# Designing a helical minibinder for a Streptomyces BON domain

A binder at this site has to cover a greasy helical surface, satisfy exposed backbone groups in the neighbouring loops, and accommodate charges of both signs around the rim. The target is a BON domain-containing protein from Streptomyces, and the binder is a 65-residue minibinder built from three helices.

Target sequence: MPAPNSAPRIVSRADLLKVFLRTDEELATEIRRTVVERLFPLSHEAVKVTVTEGIATLTGQVRDSHLLGMAERLTHSVEGIVQVHCQLETPTSP

Starting binder: SNPATAFLYAYFAAYPDLTREEYLELAEELIDLMEEVEGLSPEERERLRRRLEVIIDDVMRRRAQ

Co-folded model of the target and the binder:
Amino acid sequence: MPAPNSAPRIVSRADLLKVFLRTDEELATEIRRTVVERLFPLSHEAVKVTVTEGIATLTGQVRDSHLLGMAERLTHSVEGIVQVHCQLETPTSP
Amino acid sequence: SNPATAFLYAYFAAYPDLTREEYLELAEELIDLMEEVEGLSPEERERLRRRLEVIIDDVMRRRAQ
Repeated sequence: MPAPNSAPRIVSRADLLKVFLRTDEELATEIRRTVVERLFPLSHEAVKVTVTEGIATLTGQVRDSHLLGMAERLTHSVEGIVQVHCQLETPTSP
Repeated sequence: SNPATAFLYAYFAAYPDLTREEYLELAEELIDLMEEVEGLSPEERERLRRRLEVIIDDVMRRRAQ
């Protein structure tokens, strides 16, 4: 029985760190599909997602200001995302 | 939830008195261990490093407040 595969502590930390190998474009694609299209199904085209060095930025205009916090929280839950800048705006109402 | 990001924040925050250069040395140790386990291309090493730098800078910013 080999002792070298007895789950050393550093090996399990490497498994956690794998998510940071995901590319920015892979992360952006997941955010678009799992966050933006879910929360803003009729207006998702008005939301732009960029990811740079694991930092997600959401820009654009949405009508449902109630959903801005959920958009930010769900984006933070995407594995490999480090920070989120939610810059979504609601239109002025005149 | 995002457990990998939460782990890294806690990992660096456990060393509250390090300089940025010292945090970067810890990051290089993590990268080296990751390379031993997974093998990393140069692009993957740089990607991981940049993500760790974002976290380090945020940890240091929180310390300064």

All structures and binding effects described here are computed predictions, not measurements. Each variant is made from, and compared with, the baseline, meaning the best design so far. Replacements are always in the binder.

## The hydrophobic face and the loop backbone

The first variant changes Met34 to Phe in helix 2, where methionine lies against the target's Ala14, Leu17, Lys18 and Leu21. Upon this replacement, the complex is predicted to form less readily, so Met34 stays. The ring meets the same residues, and binder Leu30 gains contact with target Leu17. The contacts do not explain the decline.

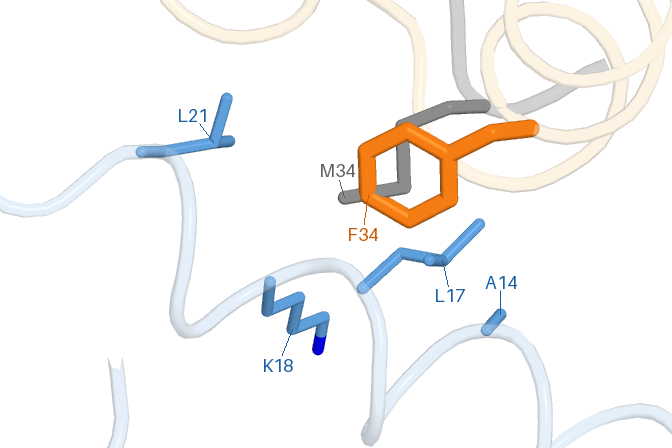
Met34 to Phe, with the old side chain gray, the new one orange, and target Ala14, Leu17, Lys18 and Leu21 blue. In every panel, a dashed line is a polar contact in that particular model; the discussion ignores those that don't recur across predictions.

The next variant combines Thr5 to Ile, Arg47 to Asn, Arg51 to Glu and Ile55 to Met. Thr5 hydrogen-bonds to the backbone of target Ile81 and, like binder Ile55, touches target Val82. Arg47 bonds to the target's backbone at Leu21, while Arg51 does so at Phe20 and Arg22 and forms a salt bridge with target Asp24. In summary, predicted binding goes sharply downward, and the baseline stands. No reliable bound arrangement emerges. Placing an acid near target Asp24 may contribute, but the replacements cannot be judged separately.

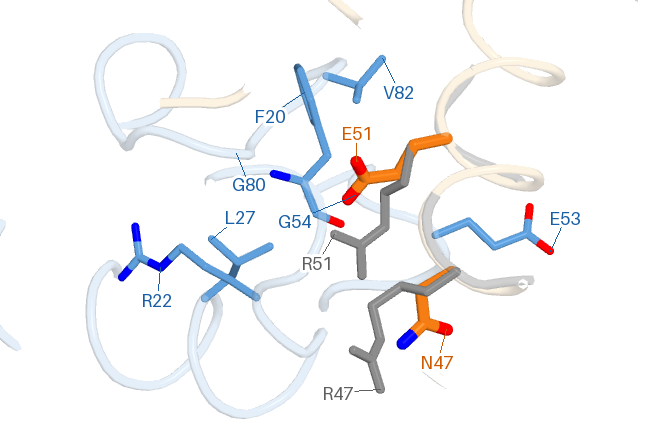
Arg51 to Glu and Arg47 to Asn, laid onto the baseline's pose, near target Phe20, Arg22 and Glu53.

Now take Asn2 to Gln with Arg47 to Ala. Asn2, in the binder's N-terminal loop, hydrogen-bonds to the backbone of target His76, Val78 and Ile81, while Arg47 rests against target Leu21 and Thr23. For the modelled complex the pair is strongly unfavorable, and it is dropped. The binder's placement becomes uncertain. Glutamine moves the amide outward and alanine has no side-chain donor, so either could disrupt backbone recognition.

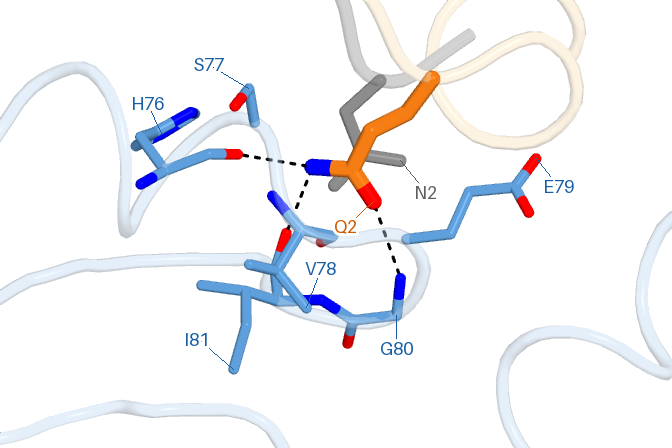
Asn2 to Gln beside the target segment from His76 to Ile81.

Another variant makes Thr5 to Lys, Met34 to Asp, Arg47 to Asn and Arg51 to Asn, altering the contact with target Ile81, the cover over target Leu17 and Leu21, and both backbone-binding arginines. With these replacements, the complex is expected to form far less readily, and none is kept. The model finds no dependable docking. Charge on a greasy surface and the shorter reach of asparagine are both plausible causes.

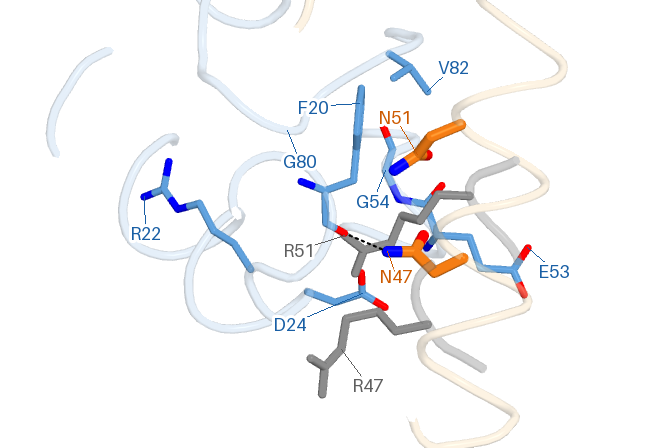
Arg51 to Asn and Arg47 to Asn near target Phe20, Arg22 and Asp24.

## Helix 1 and the N-terminus

Leu8 to Glu alters a helix 1 side chain that sits against target Leu17 and Phe20. Predicted binding falls steeply, so leucine remains. Glutamate makes no lasting contact with the target, and although the N-terminus gains contacts, binder Ala4 loses target Leu16 and binder Thr5 loses its hydrogen bond. A carboxylate is costly to strip of water, and this nonpolar patch probably offers nothing in return.

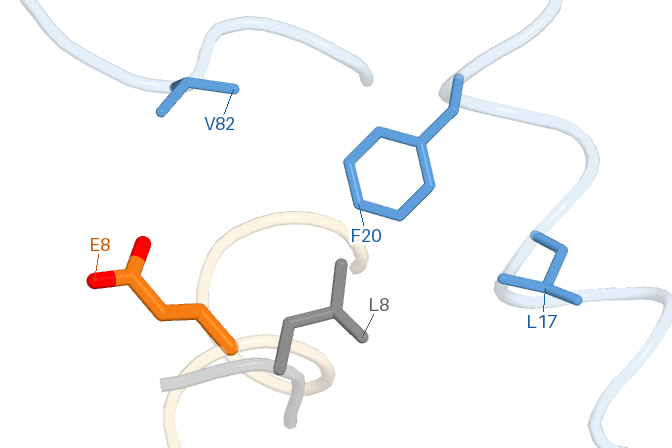
Leu8 to Glu near target Leu17, Phe20 and Val82.

Asn2 to Trp replaces the amide that bonds to the backbone of target His76, Val78 and Ile81. The computed effect is highly unfavorable, and Asn2 is retained. Tryptophan leans on target Ser77 and makes none of those bonds, although binder Ser1 picks up the one to target Ile81. A bulky ring apparently cannot stand in for a compact group that both donates and accepts hydrogen bonds.

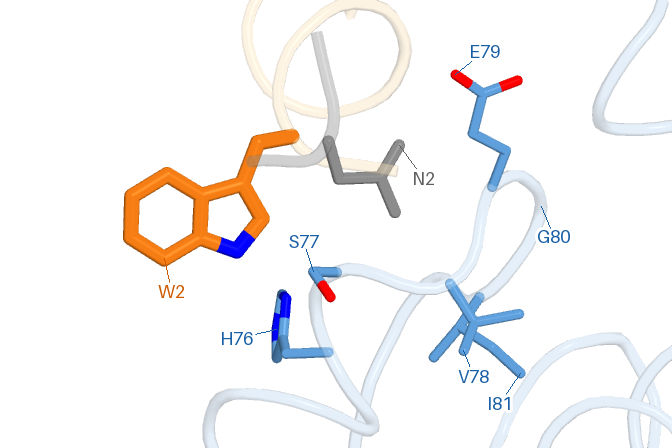
Asn2 to Trp beside target His76, Ser77, Val78 and Ile81.

Consider Ala4 to Phe together with Arg50 to Tyr. Ala4 nestles against target Leu16 and Phe20, and Arg50, in helix 3, forms a salt bridge with target Glu53. Upon these replacements, the complex is predicted to form much less readily, leaving the baseline unchanged. The binding geometry is unresolved. Crowding at position 4, loss of the charge pair, or both may be responsible.

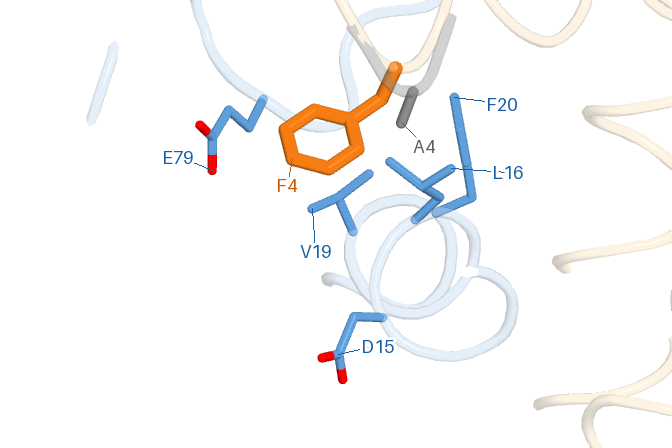
Ala4 to Phe near target Leu16, Val19 and Phe20.

Ser1 to Asn comes with Arg51 to Phe. Ser1 only grazes target Ser77, whereas Arg51 engages the target's loop backbone and Asp24. The direction of predicted binding is steeply downward, and both are discarded. No trustworthy complex is obtained. Arg51 is the likelier cause, since phenylalanine supplies neither its hydrogen bonds nor its charge, but this variant does not isolate it.

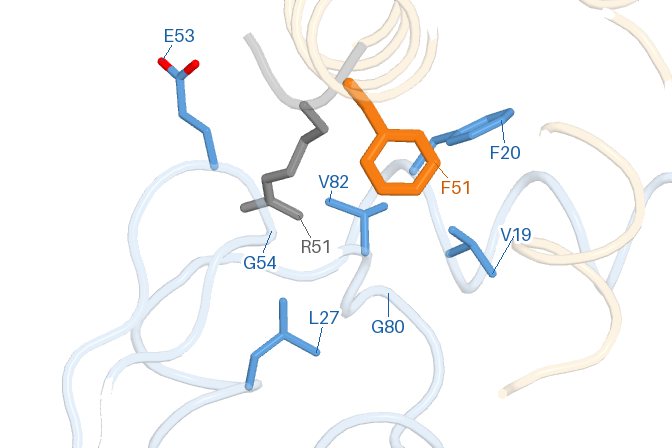
Arg51 to Phe among target Phe20, Glu53, Gly54 and Val82.

Pro3 to Val and Ala10 to Arg change helix 1 positions that have no persistent contact with the target. The modelled effect is favorable, and this variant becomes the baseline. Val3 brushes target Leu16, Arg10 still makes no lasting contact, and binder Tyr9 gains a hydrogen bond to the backbone of target Val82. The benefit may be indirect, through how helix 1 sits, and neither replacement can claim it alone.

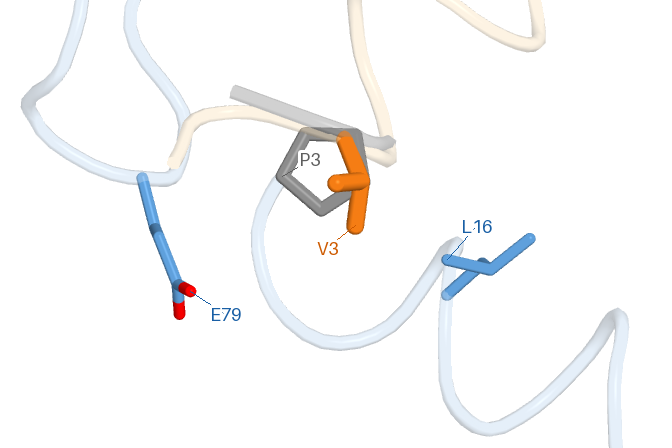
Pro3 to Val near target Leu16 and Glu79.

## The rim and adjoining positions

Asp58 to Glu lengthens a helix 3 side chain that only skims target Gln83. Upon this replacement, the complex is expected to form about as readily, so Asp58 stays. Glutamate hydrogen-bonds to target Gln83, and binder Ile55 gains contact with target Phe20. A bond at the rim may gain little because water satisfies the same groups.

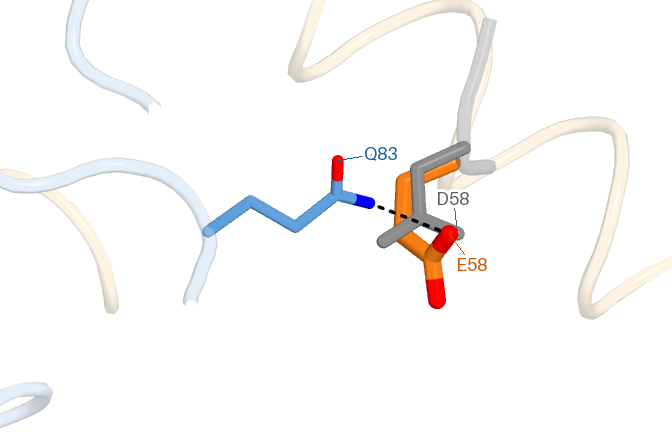
Asp58 to Glu beside target Gln83.

Leu33 to Glu changes a helix 2 residue that, in this baseline, lightly touches target Arg13. Predicted binding moves upward, and Glu33 is carried forward. It forms a salt bridge with that arginine. Unlike at position 8, the acid here has a positive partner, which likely explains the gain.

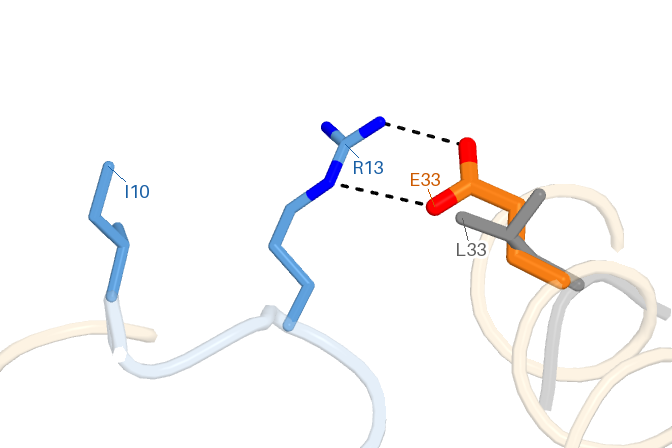
Leu33 to Glu near target Ile10 and Arg13.

The following variant joins Val3 to Thr, Ala4 to Ser, Glu33 to Gln and Val54 to Ile. Val3 grazes target Leu16 and Glu79, Ala4 meets target Leu16 and Phe20, Glu33 pairs with target Arg13, and Val54 lies on the target's Ile55, Val82 and Gln83. The set is computed to be unfavorable and is not adopted. Ser4 adds a hydrogen bond to the backbone of target Leu16 and Ile54 also reaches target Glu53, but Gln33 gives up the salt bridge. That loss may matter, though the other replacements could too.

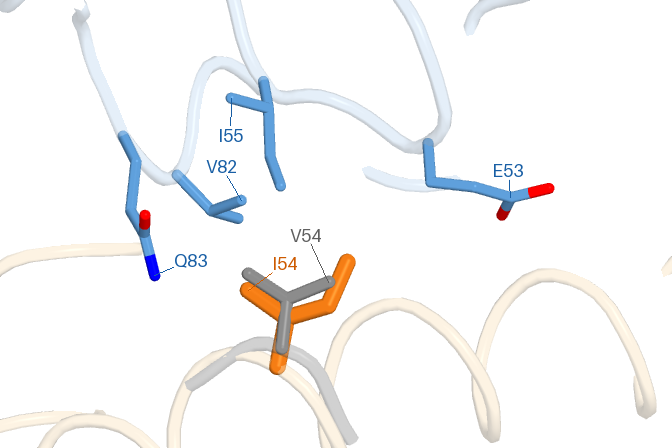
Val54 to Ile against target Glu53, Ile55, Val82 and Gln83.

Next come Phe7 to Met, Met34 to Phe, Asp58 to Glu and Val59 to Ile. Phe7 contacts target Arg13 and Leu16, Met34 covers its patch around target Leu17, Asp58 by now bonds to target Gln83, and Val59 has no regular target partner. With this combination, the complex is predicted to form more readily, giving a new baseline.

Met7 touches only target Leu16, while the other three positions keep their contact patterns. Binder Leu8 gains target Leu16, Ala4 shifts from target Phe20 to Val19, and Asn2 adds a bond to the backbone of target Gly80. The Glu33 salt bridge and the Thr5 hydrogen bond disappear. Alone in earlier baselines, Phe34 was unfavorable and Glu58 neutral, so the gain may come from the other replacements or from repacking as a group.

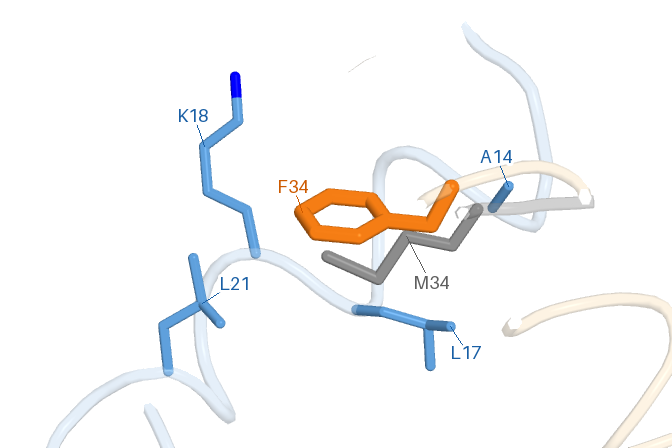
Met34 to Phe against target Ala14, Leu17, Lys18 and Leu21.

## The N-terminal contact with the target loop

Asn2 to Ser shortens the residue now bonded to the backbone of target His76, Val78, Gly80 and Ile81. Predicted binding drops sharply, so asparagine stays. Ser2 touches target Glu79 but hydrogen-bonds only through its own backbone, to target His76. Binder Leu52 and Ile55 also lose target Phe20. A hydroxyl seems too short and too limited to reproduce the amide's network.

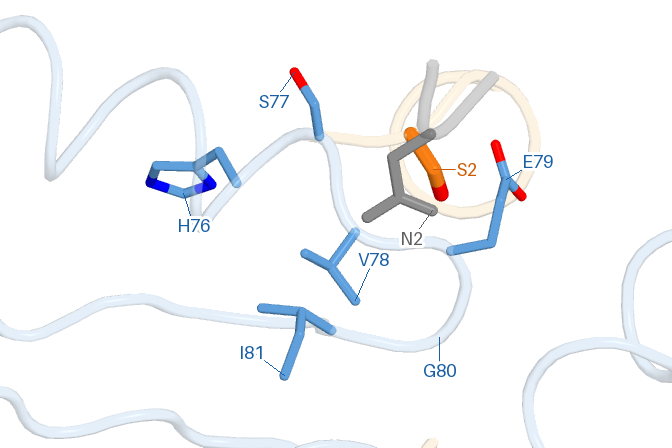
Asn2 to Ser beside target His76, Val78, Gly80 and Ile81.

Asn2 to Asp is paired with Ile31 to Arg, changing that same backbone-binding residue and a helix 2 residue that just reaches target Leu17. The computed effect is strongly unfavorable, and neither is kept. The model cannot settle on a bound position. Aspartate has asparagine's shape but cannot donate to backbone carbonyls, and it brings charge near target Glu79. Arg31 may also contribute.

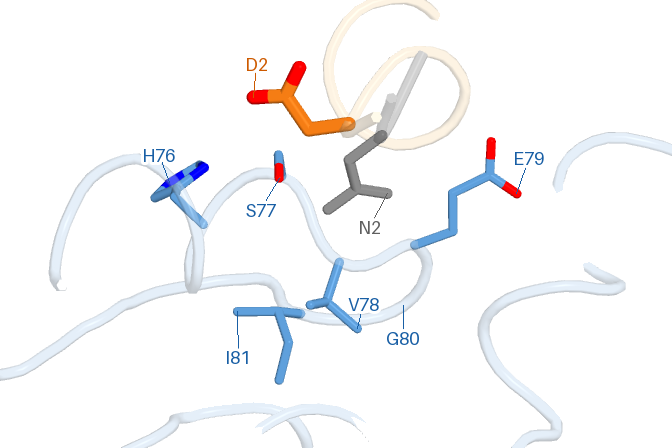
Asn2 to Asp beside the target segment from His76 to Ile81.

Ala4 to Val enlarges the side chain resting on target Leu16 and Val19. Upon this replacement, the complex is predicted to form less readily, and alanine remains. Valine also reaches target Phe20, but binder Leu8 loses target Leu16. The branched side chain may displace its neighbours, and it suits a helix less well than alanine does.

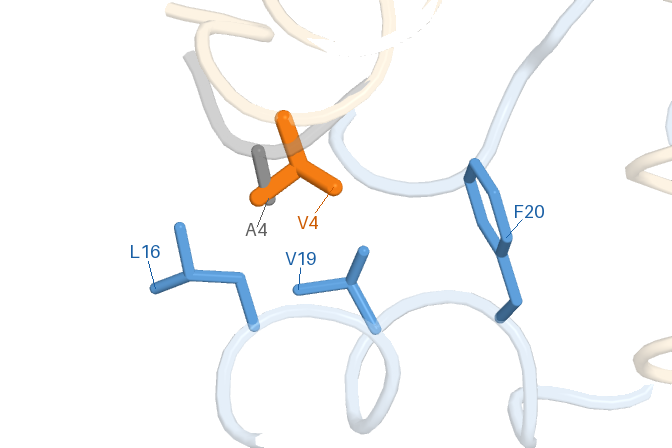
Ala4 to Val against target Leu16, Val19 and Phe20.

## The whole interface

The best design carries Pro3 to Val, Phe7 to Met, Ala10 to Arg, Leu33 to Glu, Met34 to Phe, Asp58 to Glu and Val59 to Ile. Its predicted binding is far better than that of the starting binder, and its interface is modelled with confidence.

Final binder: SNVATAMLYRYFAAYPDLTREEYLELAEELIDEFEEVEGLSPEERERLRRRLEVIIDEIMRRRAQ

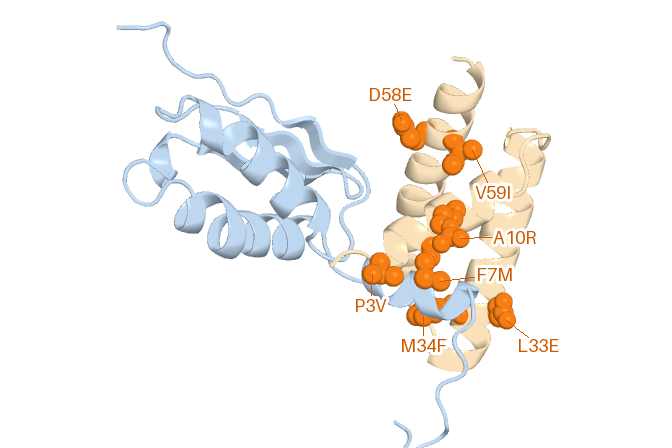
The final complex, with the target pale blue, the binder pale orange, and side chains that differ from the start as orange spheres.

The predictions favor asparagine at binder position 2, bonded to the target backbone between His76 and Ile81, where neither serine nor tryptophan substitutes. They favor a small alanine at position 4 and leucine at position 8. In the final model, binder Leu8, Phe34, Leu48 and Leu52 cover the nonpolar face formed by target Leu16, Leu17, Phe20 and Leu21, while binder Val54 and Ile55 meet target Val82. Phe34 is supported only in combination with other replacements.

The predictions also favor keeping Arg47 and Arg51 for the target's loop backbone, with Arg51 pairing with target Asp24, although neither was replaced alone. At the rim, glutamate is preferred over leucine at position 33 near target Arg13, even though that salt bridge does not persist. The things to avoid are charge on the hydrophobic face, added bulk at position 4, and loss of the side chains that hydrogen-bond to the target's backbone from positions 2, 47 and 51.